Designing a nanobody against an HTH lysR-type domain-containing protein

Our target is an HTH lysR-type domain-containing protein from an unclassified Cupriavidus: MKLISLHALVLFVEHGDIISAAKAANLQPSRIRYQLRLLEDNLCAPLIKKYRGKCLPTPLGREIYGKAVRTLAMWGAILEDSRRGNSTPTGQSADLLPGEVFGDSAE

Our starting nanobody, numbered sequentially along the chain, is: QVQLQESGGGLVQPGGSLRLSCAASGSISWLIGVGWYRQPPGKQREWVATIYIGGYIKYADSVKGRFAISRDNAKNTVYLQMNDLKPEDTAVYYCNAQSYDSRSWGQGTQVTVSS

This is the structural model for those sequences.
């Protein structure tokens, strides 16, 4: 499983359906569907459901979305710290602000 | 490659405000963070603020409470609202975009805080 598959879930949930997510990301819908399928296979659980001919998030997909957002944001912070050179890491001089959800990071 | 274009720099008096913009284009699908760095005259480039996927935000201590970063996803643009500007905020401000395997820089925009 790649972090890009979690990112596809984030886009899908934020935009409400695959077509809207693909348009917002300037991607073909097949790219989003492929990444979501890989994630479903890894999790052994459905994240997409069909309703009135549209692909929508399942309740599990919406629940995992919150964890995916936190995971990707923390990965971004790690990458930024490693790429900053002599800049202070995020822990000493910069904390995550409103929208921050470190409570789950203790898992 | 993602392409970044900064704008909004200029000359302002101490206590004043400026709003910087960073428009992103090109390969923007998988960006995980967009942020601002600055290089004061004769000093090393230093981090200022970053907005991450999901709207999570971090600031350097020197700018907390004075600067606010935000993002307009529809325009693929990140903003830095700079208030209560001080002479030590004088620098070239660079936008930085980060993906999983690379980062890209804009050309920079000059901010000068002087009487």
């Amino acid at each position: 499983m790649k972090l890009i598959s979690l990112h596809a879930l984030v886009l899908f949930v934020e935009h409400g359906d695959i077509i809207s997510a693909a348009k917002a990301a300037n991607l073909q819908p097949s790219r989003i569907r492929y990444q979501l399928r890989l994630l479903e296979d890894n999790l052994c659980a459905p994240l997409i459901k069909k309703y009135r001919g549209k692909c929508l998030p399942t309740p599990l997909g919406r629940e995992i979305y919150g964890k995916a957002v936190r995971t990707l944001a923390m990965w971004g912070a790690i990458l930024e710290d490693s790429r900053r050179g002599n800049s202070t890491p995020t822990g000493q001089s910069a904390d995550l602000l409103p929208g921050e959800v470190f409570g789950d990071s203790a898992e | 490659q993602v392409q970044l274009q900064e704008s909004g720099g200029g000359l302002v008096q101490p206590g004043g405000s400026l709003r910087l913009s960073c428009a992103a284009s090109g390969s923007i699908s998988w960006l995980i963070g967009v942020g601002w760095y600055r290089q004061p005259p004769g000093k090393q480039r230093e981090w200022v603020a970053t907005i991450y996927i999901g709207g999570y935000i971090k600031y350097a201590d020197s700018v907390k409470g004075r600067f606010a970063i935000s993002r307009d996803n529809a325009k693929n643009t990140v903003y830095l609202q700079m208030n209560d500007l001080k002479p030590e905020d004088t620098a070239v401000y660079y936008c930085n975009a980060q993906s999983y395997d690379s980062r890209s820089w804009g050309q920079g925009t000059q901010v000068t805080v002087s009487s």

Nothing here is measured in a lab; every structure and outcome is a computed prediction.

We begin with Gly54→Glu + Arg103→Lys in the binder. Gly54, in CDR2, grazes the target's Glu14 and Val69, while Arg103, in CDR3, hydrogen-bonds to the backbone of its Arg83. With these mutations, the binder is predicted to bind far worse. No reliable pose emerges, so we keep the starting sequence as the template, our best design so far.

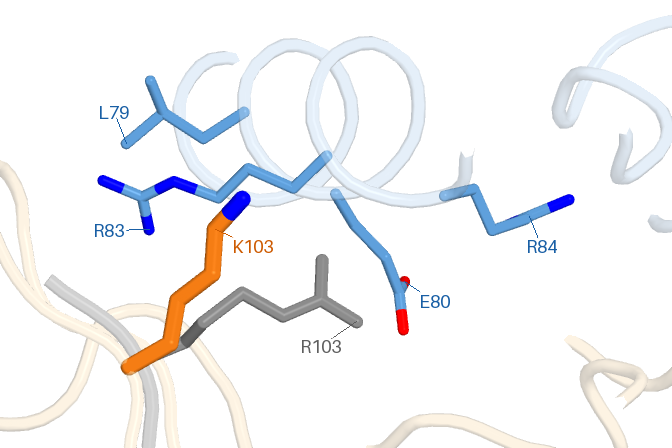
Arg103→Lys near target Glu80, Arg83 and Arg84, with the old side chain gray, the new one orange and target residues blue. Each close-up shows one of several predicted models, with close polar atoms joined by dashes; some don't hold up in repeat predictions, and the text doesn't count them.

Next comes Tyr52→Ala + Tyr59→Ile, both in CDR2. Tyr52 lies against the target's helix at Ala73, Gly76 and Ala77 and hydrogen-bonds to its Glu80; Tyr59 makes no lasting contact. Predicted binding is far weaker than for the template. The pose is uncertain, but losing the ring that covers those small residues is a reasonable suspect.

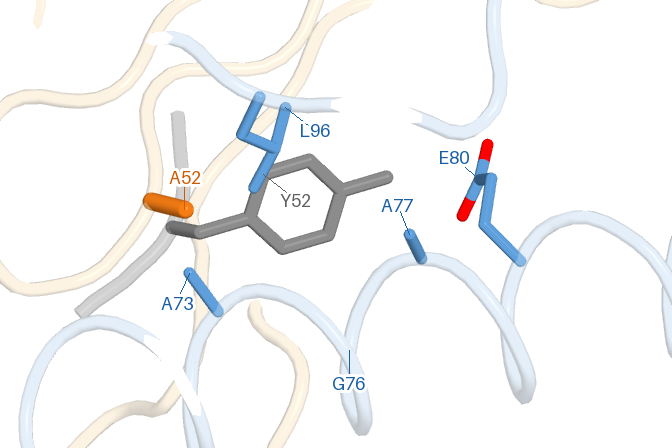
Tyr52→Ala beside target Ala73, Gly76, Ala77 and Glu80.

Now take Tyr52→Leu + Tyr56→Met + Tyr100→Met + Arg103→Asp. Besides the contacts we have met, Tyr56 covers the target's Val69, Arg70 and Ala73, and Tyr100 nestles among its Leu3, Ile4, Leu72 and Trp75, hydrogen-bonding to His7. In this variant, the modelled hold is far weaker. Much aromatic surface goes at once, but without a dependable pose we cannot assign blame.

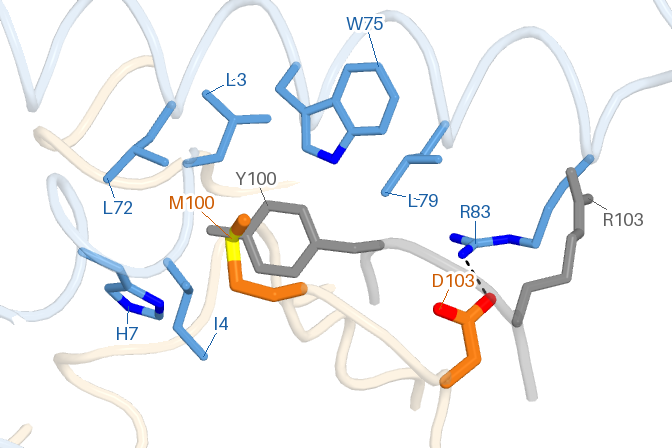
Tyr100→Met + Arg103→Asp with target Leu3, Ile4, His7, Trp75 and Arg83.

Trp30→Ser changes a CDR1 residue that rests on the target's Ile4, His7, Ala8 and Leu27. The binder is expected to bind worse. The pose shifts, and serine hydrogen-bonds to the target's His7 and Ala24. These bonds probably cannot replace a broad ring on a largely hydrophobic patch.

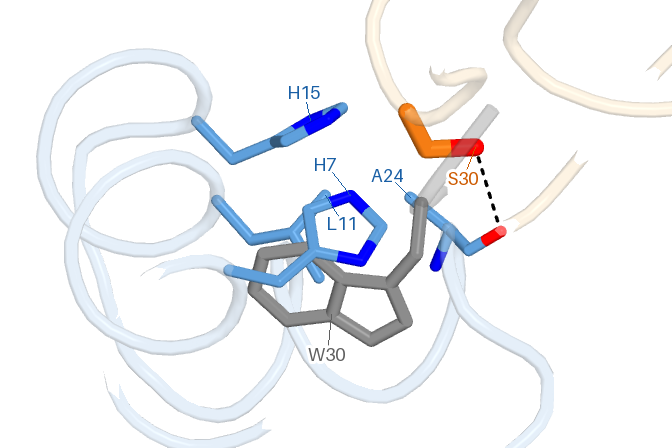
Trp30→Ser with target His7, Leu11, His15 and Ala24.

Consider Lys58→Ile + Gln98→Trp. Lys58, in CDR2, only brushes the target's Ala77; Gln98, in CDR3, hydrogen-bonds to its Gly76, Glu80 and Arg83. Computed binding is far weaker than for the template. No pose is trustworthy, though tryptophan may be too bulky for glutamine's polar niche.

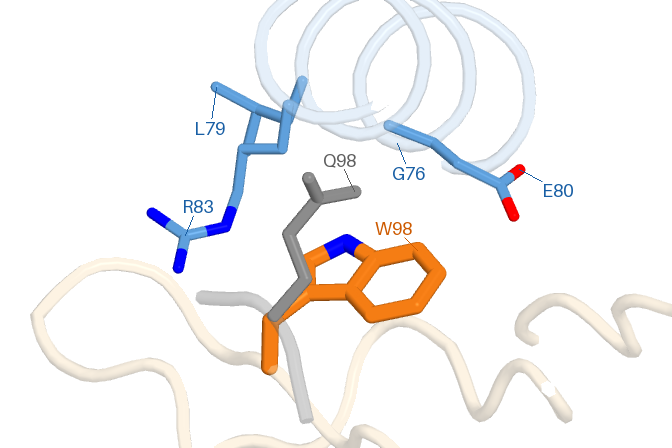
Gln98→Trp among target Gly76, Leu79, Glu80 and Arg83.

We turn to Ile57→Met + Tyr100→Phe + Ser102→Glu + Arg103→Ala. Ile57 has no stable contact, while the other three all hydrogen-bond to the target's Arg83, and Tyr100 also to its His7. The predicted hold is far weaker. In a shifted pose those bonds disappear, although Phe100 still touches the target's Ile4 and Trp75. The lost polar anchoring may be responsible.

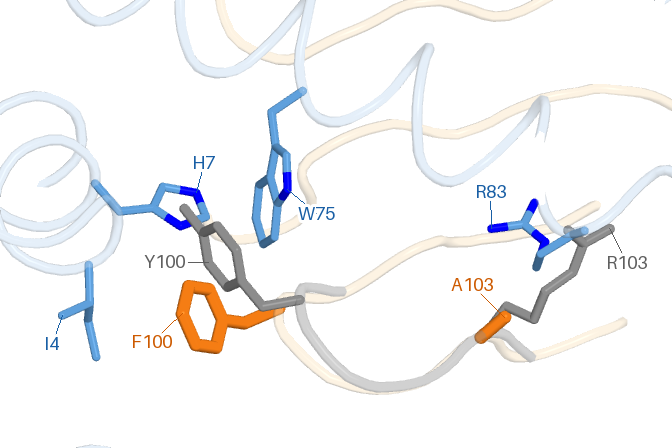
Tyr100→Phe + Arg103→Ala with target Ile4, His7, Trp75 and Arg83.

With Lys58→Arg, we revisit the lysine that skims the target's Ala77. The binder is predicted to bind better. Arginine forms salt bridges with the target's Glu80 and Asp81 and packs against Ala77 and Ala94 to Leu96. The charge is unchanged, so its reach and broad tip likely matter, outweighing the target's nearby Arg84. This becomes the template.

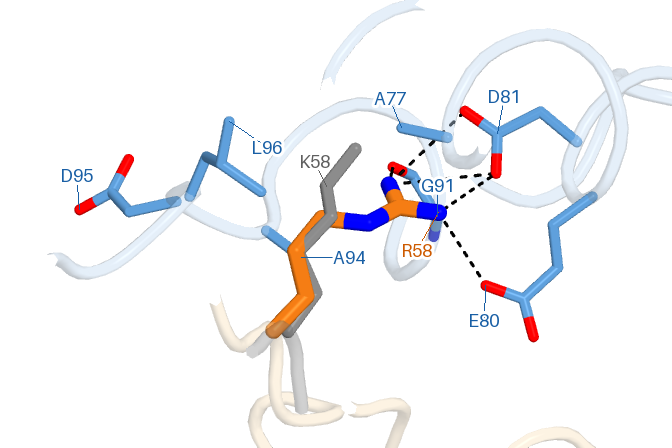
Lys58→Arg with target Ala77, Glu80, Asp81 and Leu96.

Next is Leu31→Ile + Arg103→Glu. Leu31, in CDR1, hardly reaches the target's His7, and Arg103 sits against its Arg83. Modelled binding is stronger than for the template. The backbone of Ile31 now hydrogen-bonds to the target's His7, and Glu103 forms a salt bridge with its Arg84, a sensible pairing on this positive patch. Either could help, and we carry both forward.

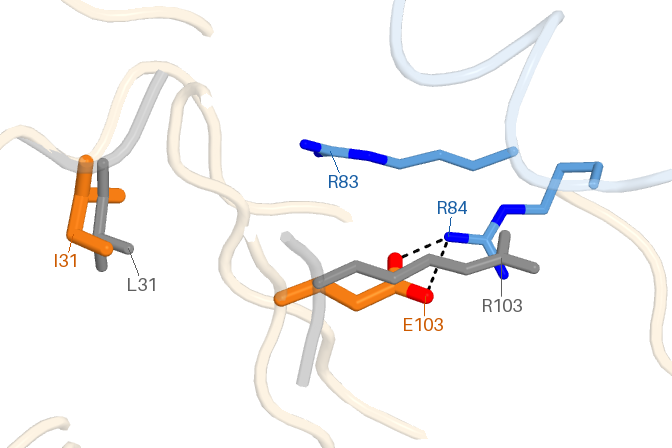
Arg103→Glu from the Leu31→Ile + Arg103→Glu design, with target Arg83 and Arg84.

Ile31→Leu reverses just one of those mutations, at the residue bonded to the target's His7. In this variant, the computed hold is weaker. That bond goes, as does one between binder Gly54 and target Glu14. So isoleucine contributes in its own right, perhaps because its branching near the backbone shapes the loop.

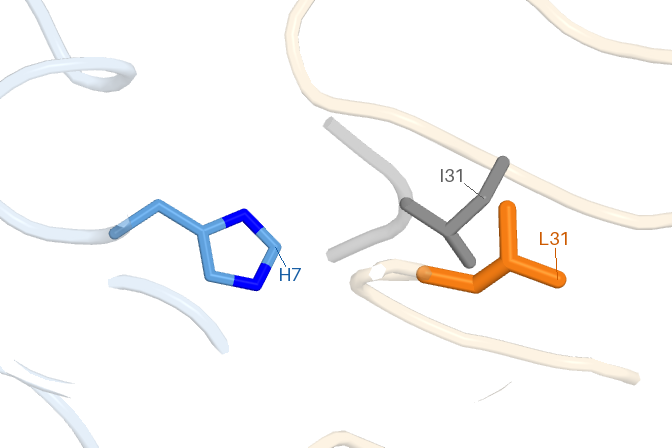
Ile31→Leu beside target His7.

Now we have Tyr52→Phe + Tyr56→Arg + Arg58→Ile + Glu103→Ser. Tyr52 and Arg58 engage the target's Glu80, Tyr56 covers its Val69 and Arg70, and Glu103 pairs with its Arg84. The binder is expected to bind far worse. The pose moves, these polar links vanish, and Arg56 faces the target's like-charged Arg70. Lost attraction and added repulsion probably combine.

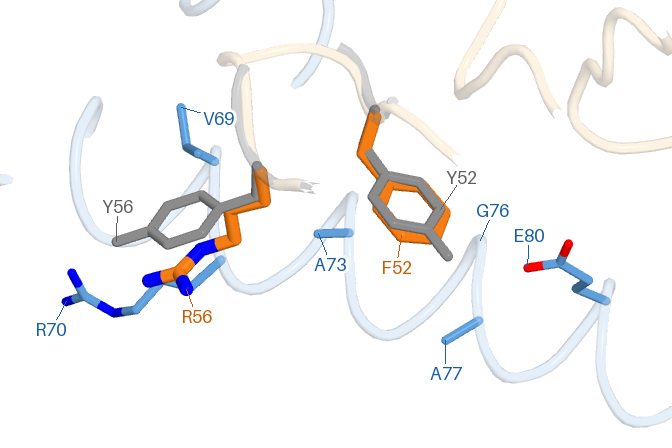
Tyr56→Arg + Tyr52→Phe with target Val69, Arg70, Ala73 and Glu80.

Take Gly26→His + Trp30→Glu. The backbone of Gly26 hydrogen-bonds to the target's Asn26, and Trp30 now also reaches its Leu11 and Gln35. Predicted binding is far weaker than for the template. His26 loses contact, and Glu30 bonds to the target's His7 and touches Leu11 and Ala24, but leaves Ile4, Ala8 and Leu27. A charged group seems poorly suited to replacing that ring.

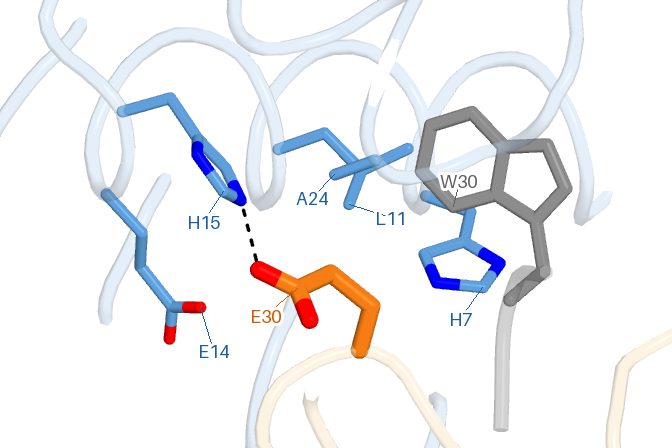
Trp30→Glu with target His7, Leu11, Glu14 and Ala24.

In Ser29→Arg + Trp30→Leu, we change the same tryptophan and a serine lightly touching the target's Ala25 to Leu27. The modelled hold is far weaker. Arg29 reaches the target's His7 and Ala24, but Leu30 scarcely contacts anything. Although the mutations come together, this suggests position 30 needs size as well as hydrophobicity.

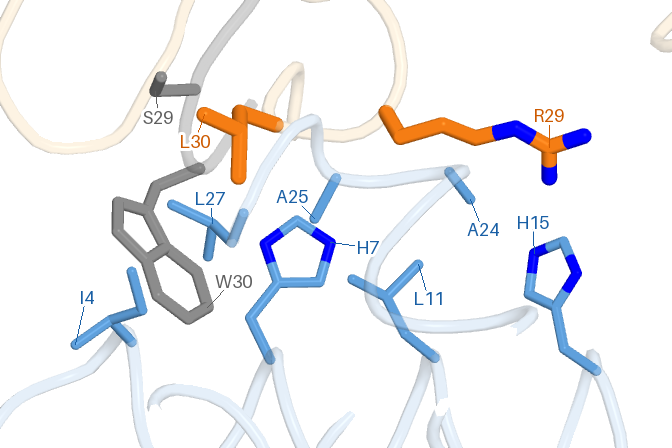
Trp30→Leu + Ser29→Arg with target Ile4, His7, Ala24 and Leu27.

Ser102→Gly removes a side chain at a position now only grazing the target's Arg83. The binder is predicted to bind about the same. Glycine bonds to that arginine through its backbone, so the side chain appears dispensable. The template stays.

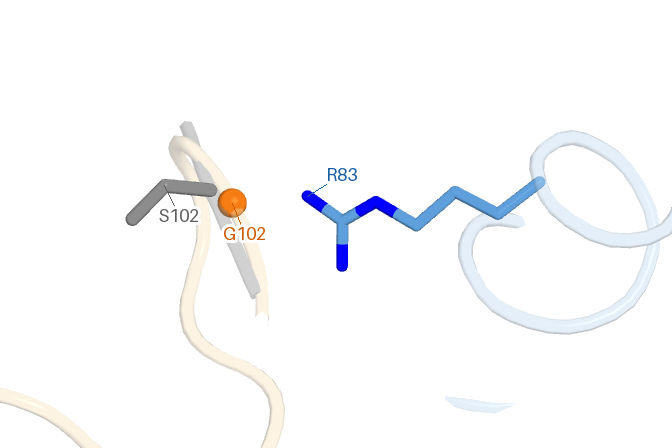
Ser102→Gly beside target Arg83.

Next comes Ile53→Val + Tyr56→Ile + Ser99→Asp + Ser102→Gly. In CDR2, Ile53 touches the target's His7, Val10 and Leu72, and Tyr56 spans its Val69, Arg70, Ala73 and Leu96 to Pro98. Ser99 bonds to the target's Arg83, which Ser102 brushes. Computed binding is stronger than for the template. The pose shifts: Val53 and Ile56 keep most of their helix contacts, Asp99 barely meets the target, Gly102 bonds to Arg83, and binder Ser29 gains hydrogen bonds to target Ala25 and Asn26. Smaller side chains may let the binder settle differently, though no single mutation can take credit. All four enter the template.

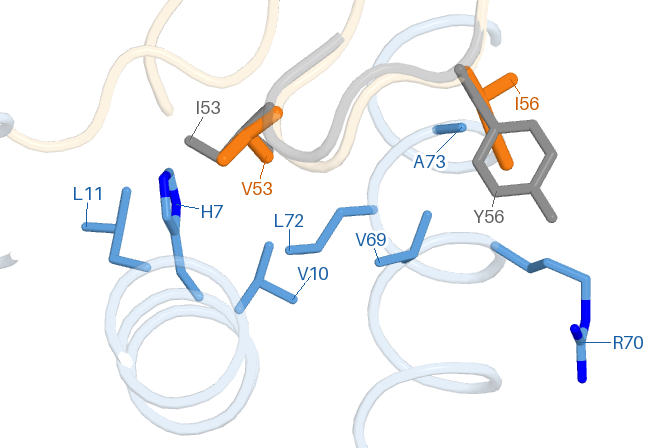
Tyr56→Ile + Ile53→Val with target His7, Val69, Arg70, Leu72 and Ala73.

Consider Ser27→Ala + Arg58→Glu. Ser27 skims the target's Asn26, and Arg58 pairs with its Glu80. The predicted hold is essentially unchanged. Ala27 makes no lasting contact, while in a shifted pose Glu58 pairs with the target's Arg84. With both charges nearby, one salt bridge apparently substitutes for another. We keep the template.

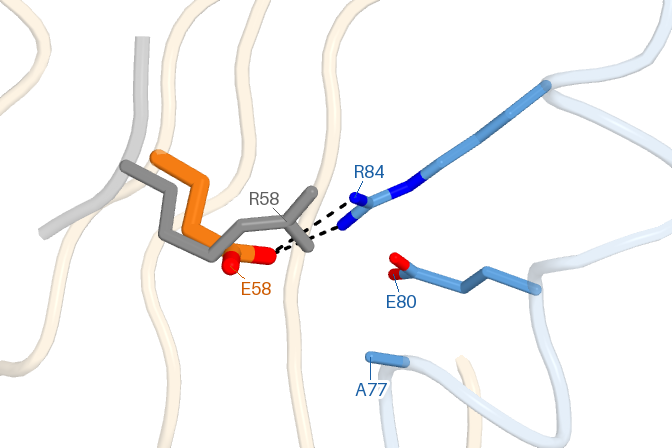
Arg58→Glu with target Ala77, Glu80 and Arg84.

Then we have Asp99→Ser + Tyr100→Phe. Asp99 lies loosely by the target's Leu79 and Arg83; Tyr100 packs against its Leu3, Ile4 and Trp75 and hydrogen-bonds to His7. The binder is expected to bind worse. The pose moves, Ser99 loses touch, and Phe100 gives up the His7 bond and the Trp75 contact. The missing hydroxyl may matter, as may the lost charge near the target's Arg83.

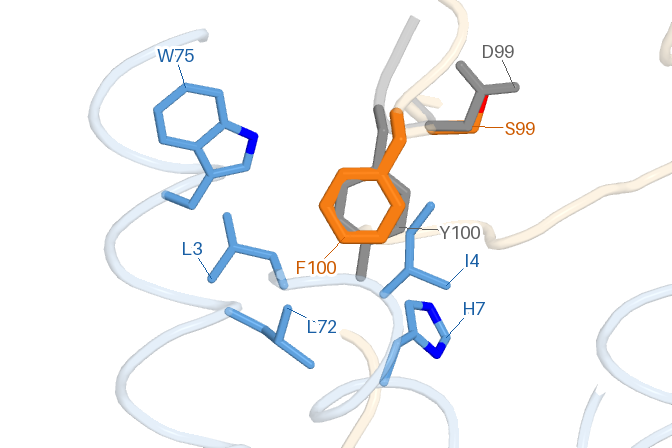
Tyr100→Phe + Asp99→Ser with target Leu3, Ile4, His7 and Trp75.

Now take Ser29→Glu + Ile31→Val + Tyr52→Lys + Gly54→Leu. Ser29 bonds to the target's Ala25 and Asn26, Ile31 to its His7 and Tyr52 to its Glu80, while Gly54 lies near its Val10, Glu14, Tyr65 and Val69. Modelled binding is far weaker than for the template. No credible pose remains to tell us why.

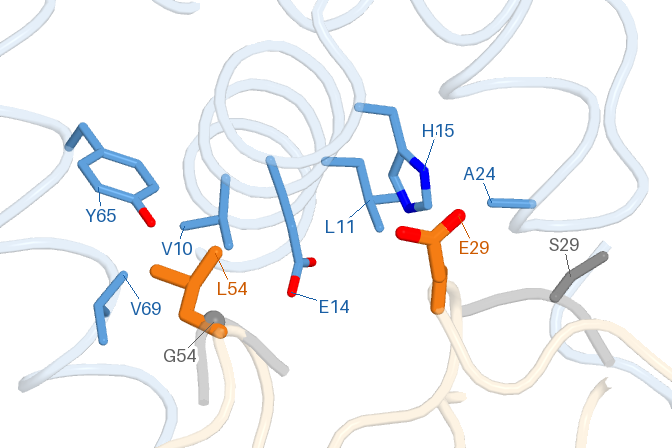
Ser29→Glu + Gly54→Leu with target Val10, Glu14, Ala24, Tyr65 and Val69.

Our best design therefore carries Leu31→Ile + Ile53→Val + Tyr56→Ile + Lys58→Arg + Ser99→Asp + Ser102→Gly + Arg103→Glu. It is predicted to bind far better than the start, with a confidently modelled interface, and its sequence is: QVQLQESGGGLVQPGGSLRLSCAASGSISWIIGVGWYRQPPGKQREWVATIYVGGIIRYADSVKGRFAISRDNAKNTVYLQMNDLKPEDTAVYYCNAQDYDGESWGQGTQVTVSS

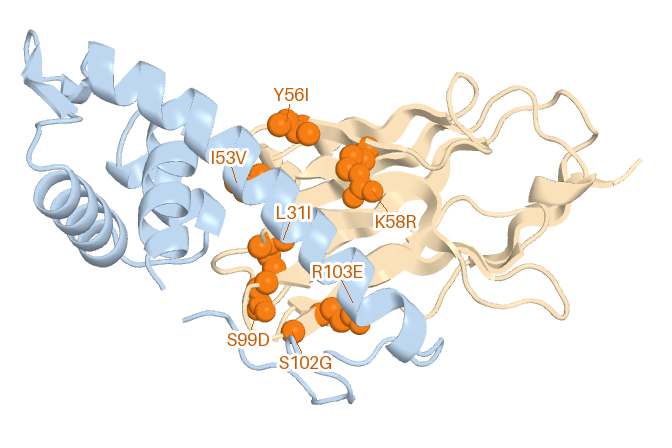
The final complex, with the target pale blue, the binder pale orange and the side chains that differ from the start as orange spheres.

So what does this target want? The predictions favor large aromatic side chains around its Ile4 and His7: binder Trp30 on one side, and Tyr100, with its hydroxyl, on the other. They favor isoleucine over leucine at binder position 31, and Ser29 against the target's backbone at Ala25 and Asn26. Along the target's helix from Val69 to Glu80, they favor Tyr52, with compact hydrophobic residues suiting binder positions 53 and 56.

At the charged end, binder Thr50, Tyr52, Arg58 and Gln98 engage the target's Glu80, while Gln98 and the backbone of Gly102 hold its Arg83. Position 58 appears to want a salt bridge, with either charge workable in the later template, and acidic residues at 99 and 103 accompany predicted gains.

The predictions argue against shrinking Trp30. More tentatively, since these mutations come only in combination, they discourage replacing Tyr52, Gln98 or Tyr100, enlarging Gly54, or placing a positive charge against the target's Arg70.